Student: What surface does this antibody Fv cover on UPF0102 protein TW312 from Tropheryma whipplei?

The target sequence is: MTHDVSKYALGRIAEDKACNYLSVNGYIVLDRNWYCRFGELDIIARKNGVIVAVEVKGGKRNADYPICNITVKKLSKLTFLLKAWLHENKLNEFCIDLRIDAVSVTFIPELQIRHFVGIL

The starting Fv is: VH: QVQLQQSGPRLVRPSQTLSLTCAISGDSINSNSFSWSWIRQSPSRGLEWLGRTKIRGRPKNDYAVSVKSRITVNPDTSRNQFTLQLNSVTPEDTALYYCARTRIAHPALAIWGQGTLVTVSS VL: QSALTQPASVSGSPGQSITISCTGTSSDVGTGQVVSWYQQHPDKAPKVLLYENTKRASGVSSRFSGSKSGNTASLTISGLQAEDQADYHCSSYVDAKIVVFGGGTKLTVL

The predicted pose of the binder on its target:
Amino acid sequence: MTHDVSKYALGRIAEDKACNYLSVNGYIVLDRNWYCRFGELDIIARKNGVIVAVEVKGGKRNADYPICNITVKKLSKLTFLLKAWLHENKLNEFCIDLRIDAVSVTFIPELQIRHFVGIL
Amino acid sequence: QVQLQQSGPRLVRPSQTLSLTCAISGDSINSNSFSWSWIRQSPSRGLEWLGRTKIRGRPKNDYAVSVKSRITVNPDTSRNQFTLQLNSVTPEDTALYYCARTRIAHPALAIWGQGTLVTVSS
Amino acid sequence: QSALTQPASVSGSPGQSITISCTGTSSDVGTGQVVSWYQQHPDKAPKVLLYENTKRASGVSSRFSGSKSGNTASLTISGLQAEDQADYHCSSYVDAKIVVFGGGTKLTVL
Repeated sequence: MTHDVSKYALGRIAEDKACNYLSVNGYIVLDRNWYCRFGELDIIARKNGVIVAVEVKGGKRNADYPICNITVKKLSKLTFLLKAWLHENKLNEFCIDLRIDAVSVTFIPELQIRHFVGIL
Repeated sequence: QVQLQQSGPRLVRPSQTLSLTCAISGDSINSNSFSWSWIRQSPSRGLEWLGRTKIRGRPKNDYAVSVKSRITVNPDTSRNQFTLQLNSVTPEDTALYYCARTRIAHPALAIWGQGTLVTVSS
Repeated sequence: QSALTQPASVSGSPGQSITISCTGTSSDVGTGQVVSWYQQHPDKAPKVLLYENTKRASGVSSRFSGSKSGNTASLTISGLQAEDQADYHCSSYVDAKIVVFGGGTKLTVL
């Protein structure tokens, strides 16, 4: 009998892979799985004075699917949430450059990580 | 001024559970800006981070692999404190135990409790 | 997770500079990971000196400086003073998840 990997388990693995990828590429990972009543952020990281919210899209297969569907509405929501995270951490959004990135992680036929910088 | 005050028994018998409390004054544990850690120190192992809790974390807790099967860290927002439970202790768990706070946006263990020496022996 | 490697002891005379190393791997000390340094006097809790590899905590003398190259972080103490005699610990905050300490270094001021 084949094993089904739950969406939760796949998402957790993808996030761990994304964090490791970001760290190897010079990002300091500050926070993970932050949430408030309005939504959640997967990863918050910093590089070169820029604070970045990183949306992680995990998939079993289909290397083209996980990234291409981030809408303008989704970007606006992520930006709002990142500013809320800054506020909770007593950081002034008017003094800090912000960015939204995406990372896709797919596993079949082999592990593939793609980082899309600055989708906002 | 934020301070961390530790309490708990200093002698624990083998196979029992070590329980320590860290009470916070001058600020609230109920914050998304901080995480709350337990660290221990012994001559043979030096400083050893055991685990932490984040109030709104997913997962809420992260633990060191060496103690993961035996440790629980619990926040208590109503009492403004957090606790360490370490199950099935042995004499190798004898150590000076510290609690500490980390600010998430600038990660370092910046505020420490006073330390509690816990001896595990018969 | 393995402890980070520090020399067990270092010594220096007043006025000299000394450097304490903290060596790990690309996954804990390398490029994007952050190293902190702590000073610990006898019978006292550790006190943070440096965070994010090079930044001094509030109230810490500019005699303390940090650097990182490859998989090695370094703490340098210039103008060594008698009160600098203490234990020094490095740590890494790995992937916003766990903390790994070095073995500690005893500094003796001769």

Tutor: It covers a stretch of strands and the neighbouring helices, mixing charged side chains with aromatic and aliphatic patches. Every effect described here comes from an interface score given by a structure prediction model, so structures and outcomes alike are computed, not measured. Numbering runs sequentially along each chain. Binder residues carry VH or VL, and all others are the target's.

Student: How does the candidate with VH A105L, in CDR-H3, fare?

Tutor: It is far inferior by the score, so the start remains the working design. VH Ala105 rests against Asn89 and hydrogen bonds to Arg46 through its backbone. With leucine, the Fv cannot be placed reliably, which may mean that extra bulk is hard to accommodate here.

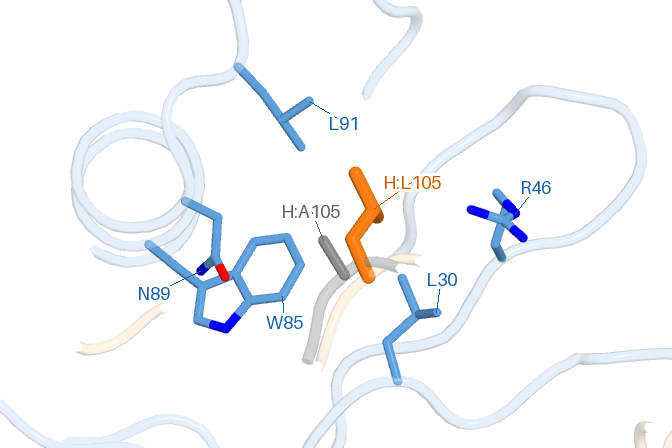
VH A105L is shown near Leu30, Arg46, Trp85, Asn89 and Leu91, with the old side chain gray, the new one orange and target residues blue. Here and below, any dashes link polar atoms that lie close in one sampled model; the text goes by what most predictions agree on, which may be fewer bonds.

Student: What about VH R58I, in CDR-H2?

Tutor: It is predicted to boost binding and is kept. VH Arg58 lies against Asn33 and Tyr35 and forms a salt bridge with Glu40, whereas isoleucine makes no consistent contact. The benefit may be indirect: VH Arg56 gains bonds to Asp31 and the Arg32 backbone, VH Asn32 reaches the Tyr35 backbone, and VL Lys97 escapes the like charge of Arg32.

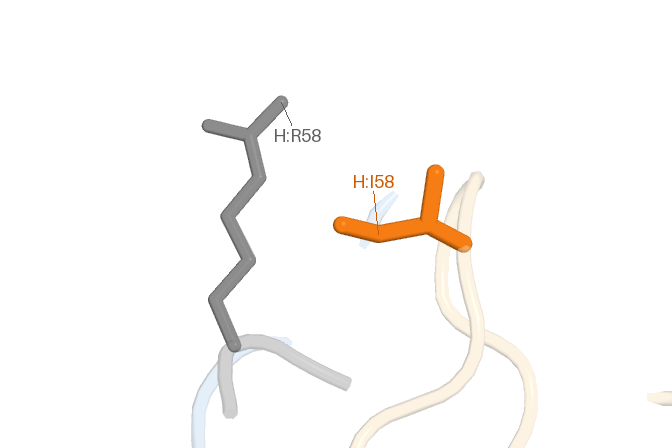
VH R58I is shown with the old binder laid onto the new pose.

Student: And VL K97R, in CDR-L3?

Tutor: This candidate is far inferior by the score and is dropped. In the working design, VL Lys97 forms a salt bridge with Asp16. Arginine keeps the charge but yields no trustworthy pose, which the contacts do not explain.

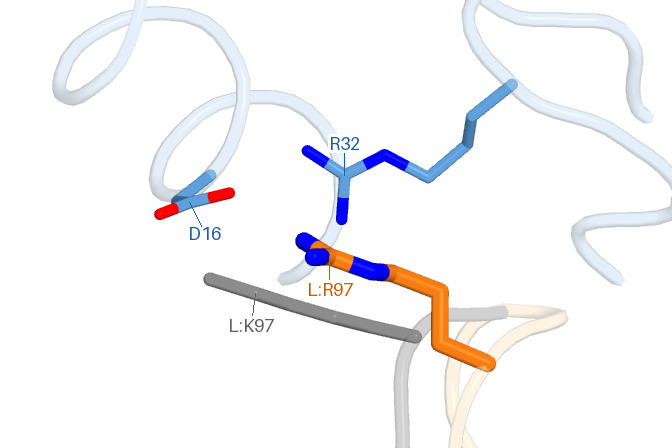
VL K97R is shown with Asp16 and Arg32.

Student: What does VH N32G do in CDR-H1?

Tutor: It is superior by the score and joins the working design. VH Asn32 hydrogen bonds to Glu88 and the Tyr35 backbone, while glycine holds only Glu88, through its own backbone. VH Arg56 leaves Asp31 for a salt bridge with Glu88, and VH Ser33 settles against Asn89. Removing the side chain plausibly makes room for this rearrangement.

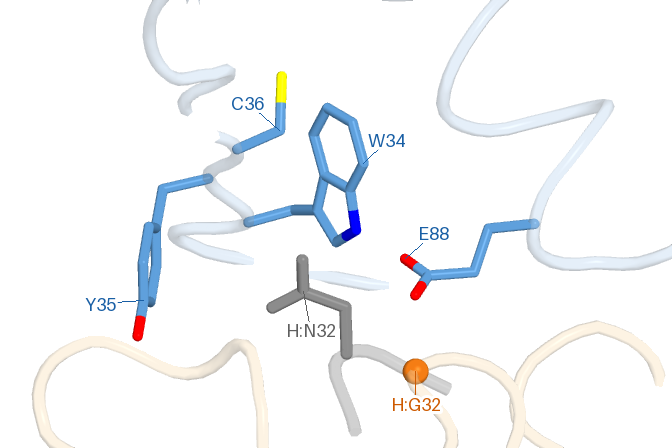
VH N32G is shown with Trp34, Tyr35, Cys36 and Glu88.

Student: How about VH R56G, in CDR-H2?

Tutor: The change is predicted to diminish binding greatly, so arginine stays. VH Arg56 lies along Trp34 and pairs with Glu88, a good use of a long, positive side chain. Glycine only grazes them, and new hydrogen bonds nearby apparently cannot compensate.

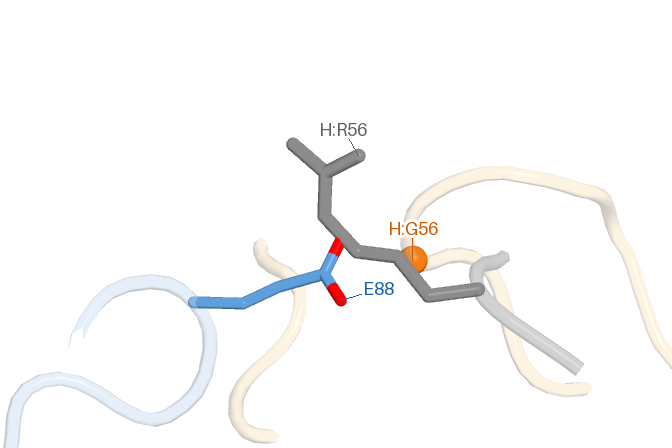
VH R56G is shown with Glu88, the old binder laid onto the new pose.

Student: And VH I58V, in the same loop?

Tutor: The score is about level, and isoleucine stays. VH Ile58 now touches Tyr35 and shares a backbone hydrogen bond with Asn33. Valine preserves both, suggesting that the extra carbon contributes little.

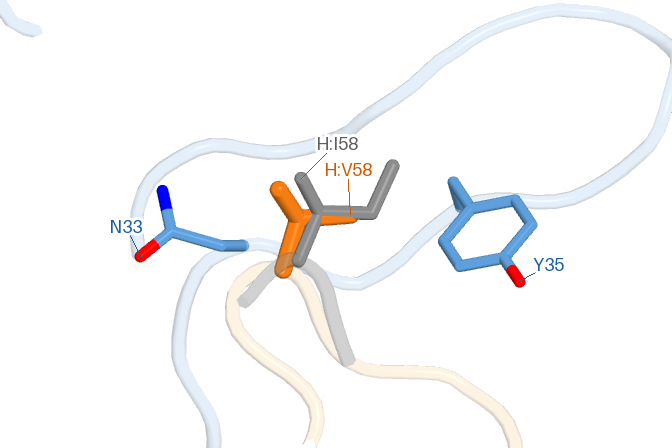
VH I58V is shown with Asn33 and Tyr35.

Student: What happens with VH I104R, in CDR-H3?

Tutor: It is inferior by the score and is set aside. VH Ile104 sits against Asp31. Arginine forms a salt bridge there, but VH Lys54 loses its own bridge to Asp31, and the CDR-H1 contacts shift. The two positive side chains may be competing for one carboxylate.

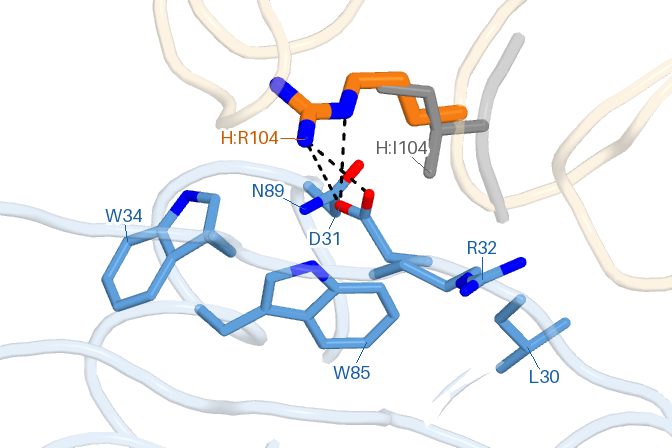
VH I104R is shown with Leu30, Asp31, Arg32, Trp34, Trp85 and Asn89.

Student: How does VH I58M compare?

Tutor: Predicted binding is essentially unchanged, so the working design stands. Methionine keeps the backbone bond to Asn33 but gives up the packing against Tyr35, which therefore seems dispensable.

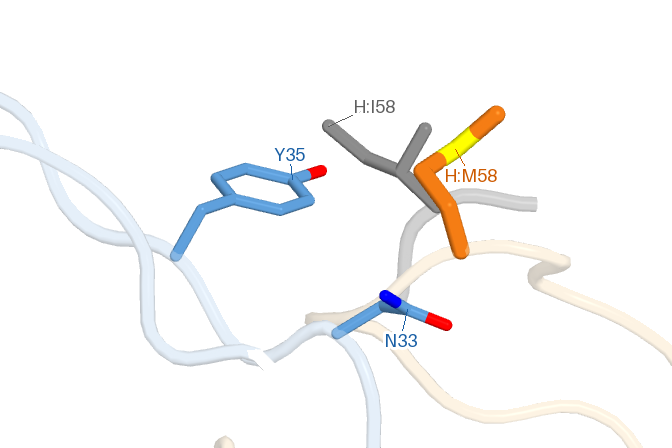
VH I58M is shown with Asn33 and Tyr35.

Student: What about VL D95Q, in CDR-L3?

Tutor: A boost in binding is predicted, and glutamine is carried forward. VL Asp95 touches Cys19 and hydrogen bonds to Ser23 and Arg32, while glutamine retains only the Cys19 contact. Those losses do not explain the gain. Removing a negative charge near Asp16 might help, but that is conjecture.

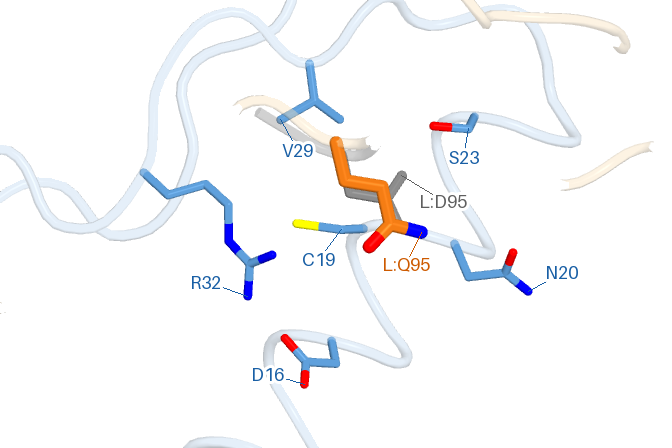
VL D95Q is shown with Asp16, Cys19, Asn20, Ser23, Val29 and Arg32.

Student: And VH H106E, in CDR-H3?

Tutor: This candidate roughly ties with the working design and is not adopted. VH His106 only brushes Arg46 and Leu91, and glutamate finds no lasting partner despite the nearby positive charge.

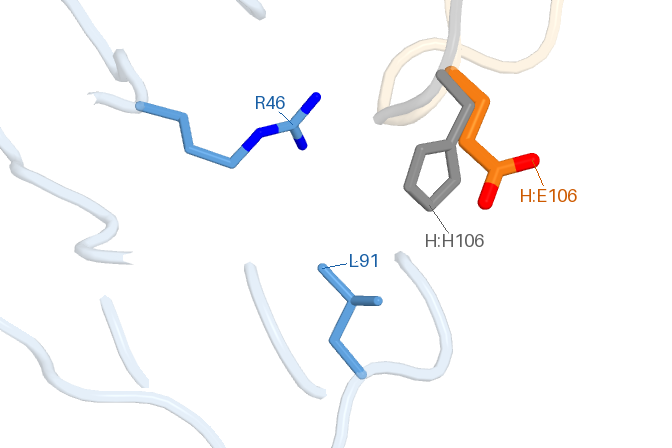
VH H106E is shown with Arg46 and Leu91.

Student: What if CDR-H3 takes VH A105Y, H106Y and P107V together?

Tutor: Together they are predicted to diminish binding sharply, and none is kept. VH Tyr105 trades alanine's Asn89 contact for packing against Leu30, Arg46, Ile51, Trp85 and Leu91. VH Tyr106 holds nothing steadily, and VH Val107 skims Leu30 as proline does. More contact is evidently not enough. Bulk at VH 105 would fit the leucine result, but losing proline's rigidity could also matter, and the causes cannot be separated.

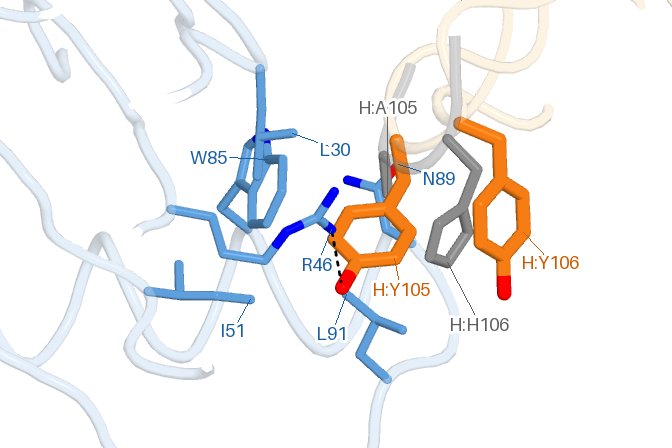
VH A105Y and H106Y are shown with Leu30, Arg46, Ile51, Trp85, Asn89 and Leu91.

Student: How does VH I58R do alongside VL Q95L and K97R?

Tutor: The combination is slightly superior by the score and becomes the working design. VH Arg58 keeps isoleucine's contacts with Asn33 and Tyr35. VL Leu95 extends its packing from Cys19 to Asn20 and bonds to Arg32 through its backbone. VL Arg97, like the lysine it replaces, sits near positive Arg12 and Arg32, but adds salt bridges to Glu15 and Asp16 and a hydrogen bond to Asn33. No single change earns the credit. Both arginines fare worse in earlier comparisons, so their surroundings seem to matter.

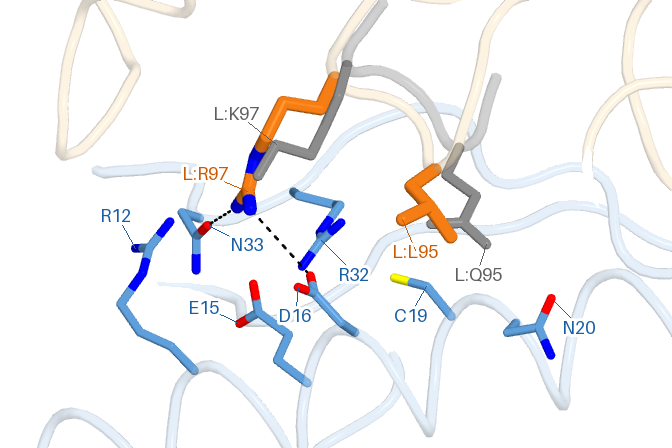
VL K97R and Q95L are shown with Arg12, Glu15, Asp16, Cys19, Asn20, Arg32 and Asn33.

Student: What about VH K54R and G57S in CDR-H2, with VL V34I in CDR-L1?

Tutor: By the score this candidate is far inferior, and it is discarded. VH Arg54 bridges to Glu88 as well as lysine's partner Asp31, VH Ser57 gains a hydrogen bond to Tyr35, and VL Ile34 meets Ile28 as valine does. However, VH Arg56 loses its packing against Glu88 and its backbone pairing with Tyr35. That disturbance may be the cost, though no one change can be blamed.

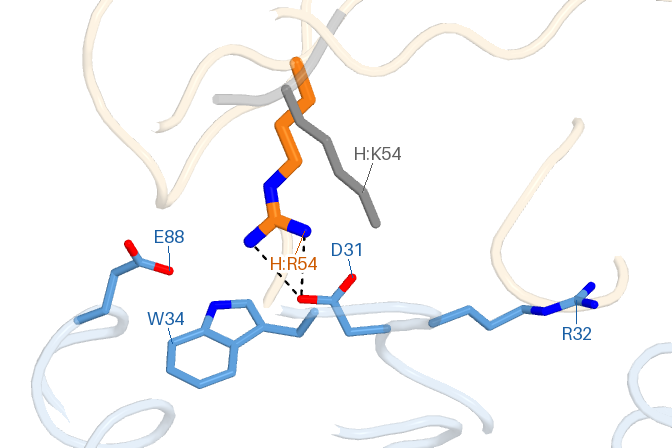
VH K54R is shown with Asp31, Arg32, Trp34 and Glu88.

Student: And VH S33G, in CDR-H1?

Tutor: It is predicted to boost binding and enters the working design. VH Ser33 rests on Asn89, whereas glycine scarcely reaches Glu88 and Asn89. Elsewhere, VL Ala96 regains contact with Leu30. The Fv may seat itself better, but the local contacts offer no clear reason.

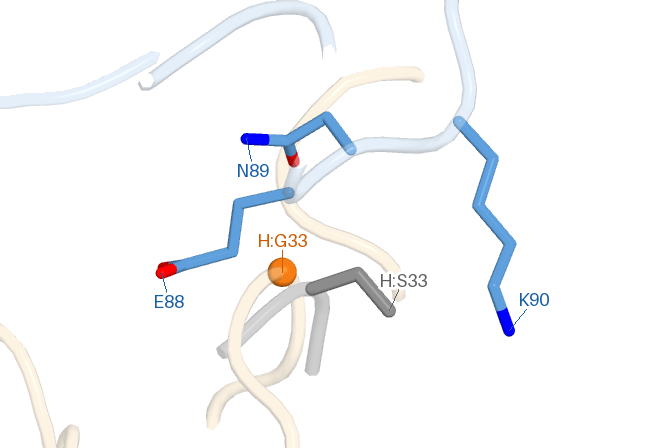
VH S33G is shown with Glu88, Asn89 and Lys90.

Student: What does VH H106E do in this background?

Tutor: It makes little difference to the score, and histidine stays. Glutamate again replaces faint contacts with Arg46 and Leu91 with nothing steady, suggesting that this side chain is peripheral.

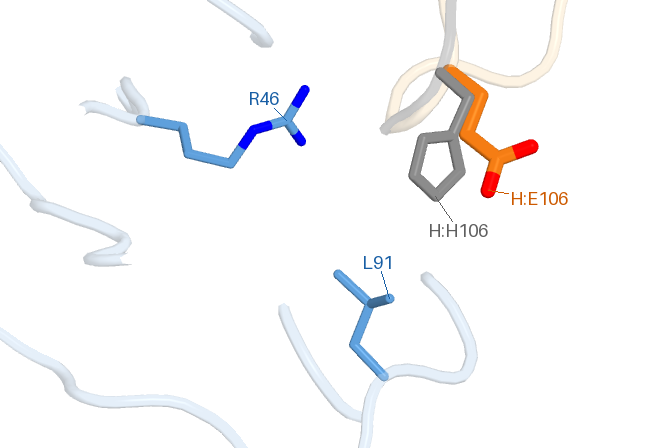
VH H106E is shown in this background with Arg46 and Leu91.

Student: Which design comes out best overall?

Tutor: The one carrying VH N32G and S33G with VL D95L and K97R, and with VH Arg58 restored. It is far superior to the start by the score, and its interface is predicted with confidence.

Its sequence is: VH: QVQLQQSGPRLVRPSQTLSLTCAISGDSINSGGFSWSWIRQSPSRGLEWLGRTKIRGRPKNDYAVSVKSRITVNPDTSRNQFTLQLNSVTPEDTALYYCARTRIAHPALAIWGQGTLVTVSS VL: QSALTQPASVSGSPGQSITISCTGTSSDVGTGQVVSWYQQHPDKAPKVLLYENTKRASGVSSRFSGSKSGNTASLTISGLQAEDQADYHCSSYVLARIVVFGGGTKLTVL

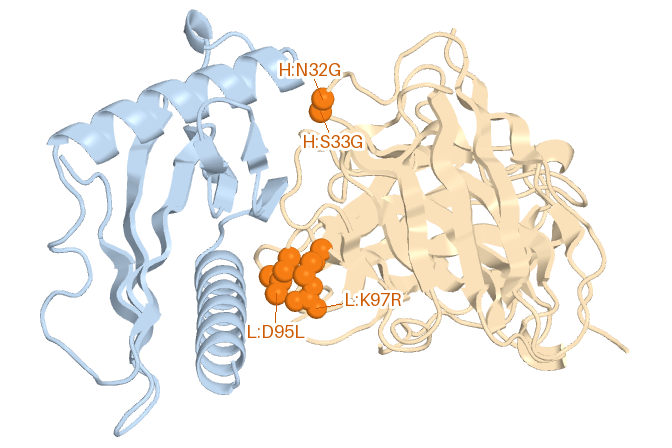
The whole final complex is shown with the target pale blue, the binder pale orange and side chains that differ from the start as orange spheres.

Student: So what does this target want from a binder?

Tutor: The predictions favor positive side chains at its acidic sites: VH Lys54 at Asp31, VH Arg56 against Glu88 and Trp34, and, in suitable surroundings, VL Arg97 at Asp16. VH 58 pairs with Asn33 through its backbone and tolerates several side chains, while VH 32 and 33 do better as glycine.

Nonpolar packing comes from VH Ile104 on Asp31, VH Ala105 on Asn89, VL Val34 on Ile28, VL Leu95 on Cys19 and Asn20, and VL Ala96 along Val29 to Arg32. VL Glu52 pairs with Arg46, though neither it nor VL Ala96 is varied here.

The predictions argue against enlarging VH 105, stripping the side chain from VH 56, putting arginine at VH 104 or keeping aspartate at VL 95. On this surface, a new contact needs weighing against the ones it displaces.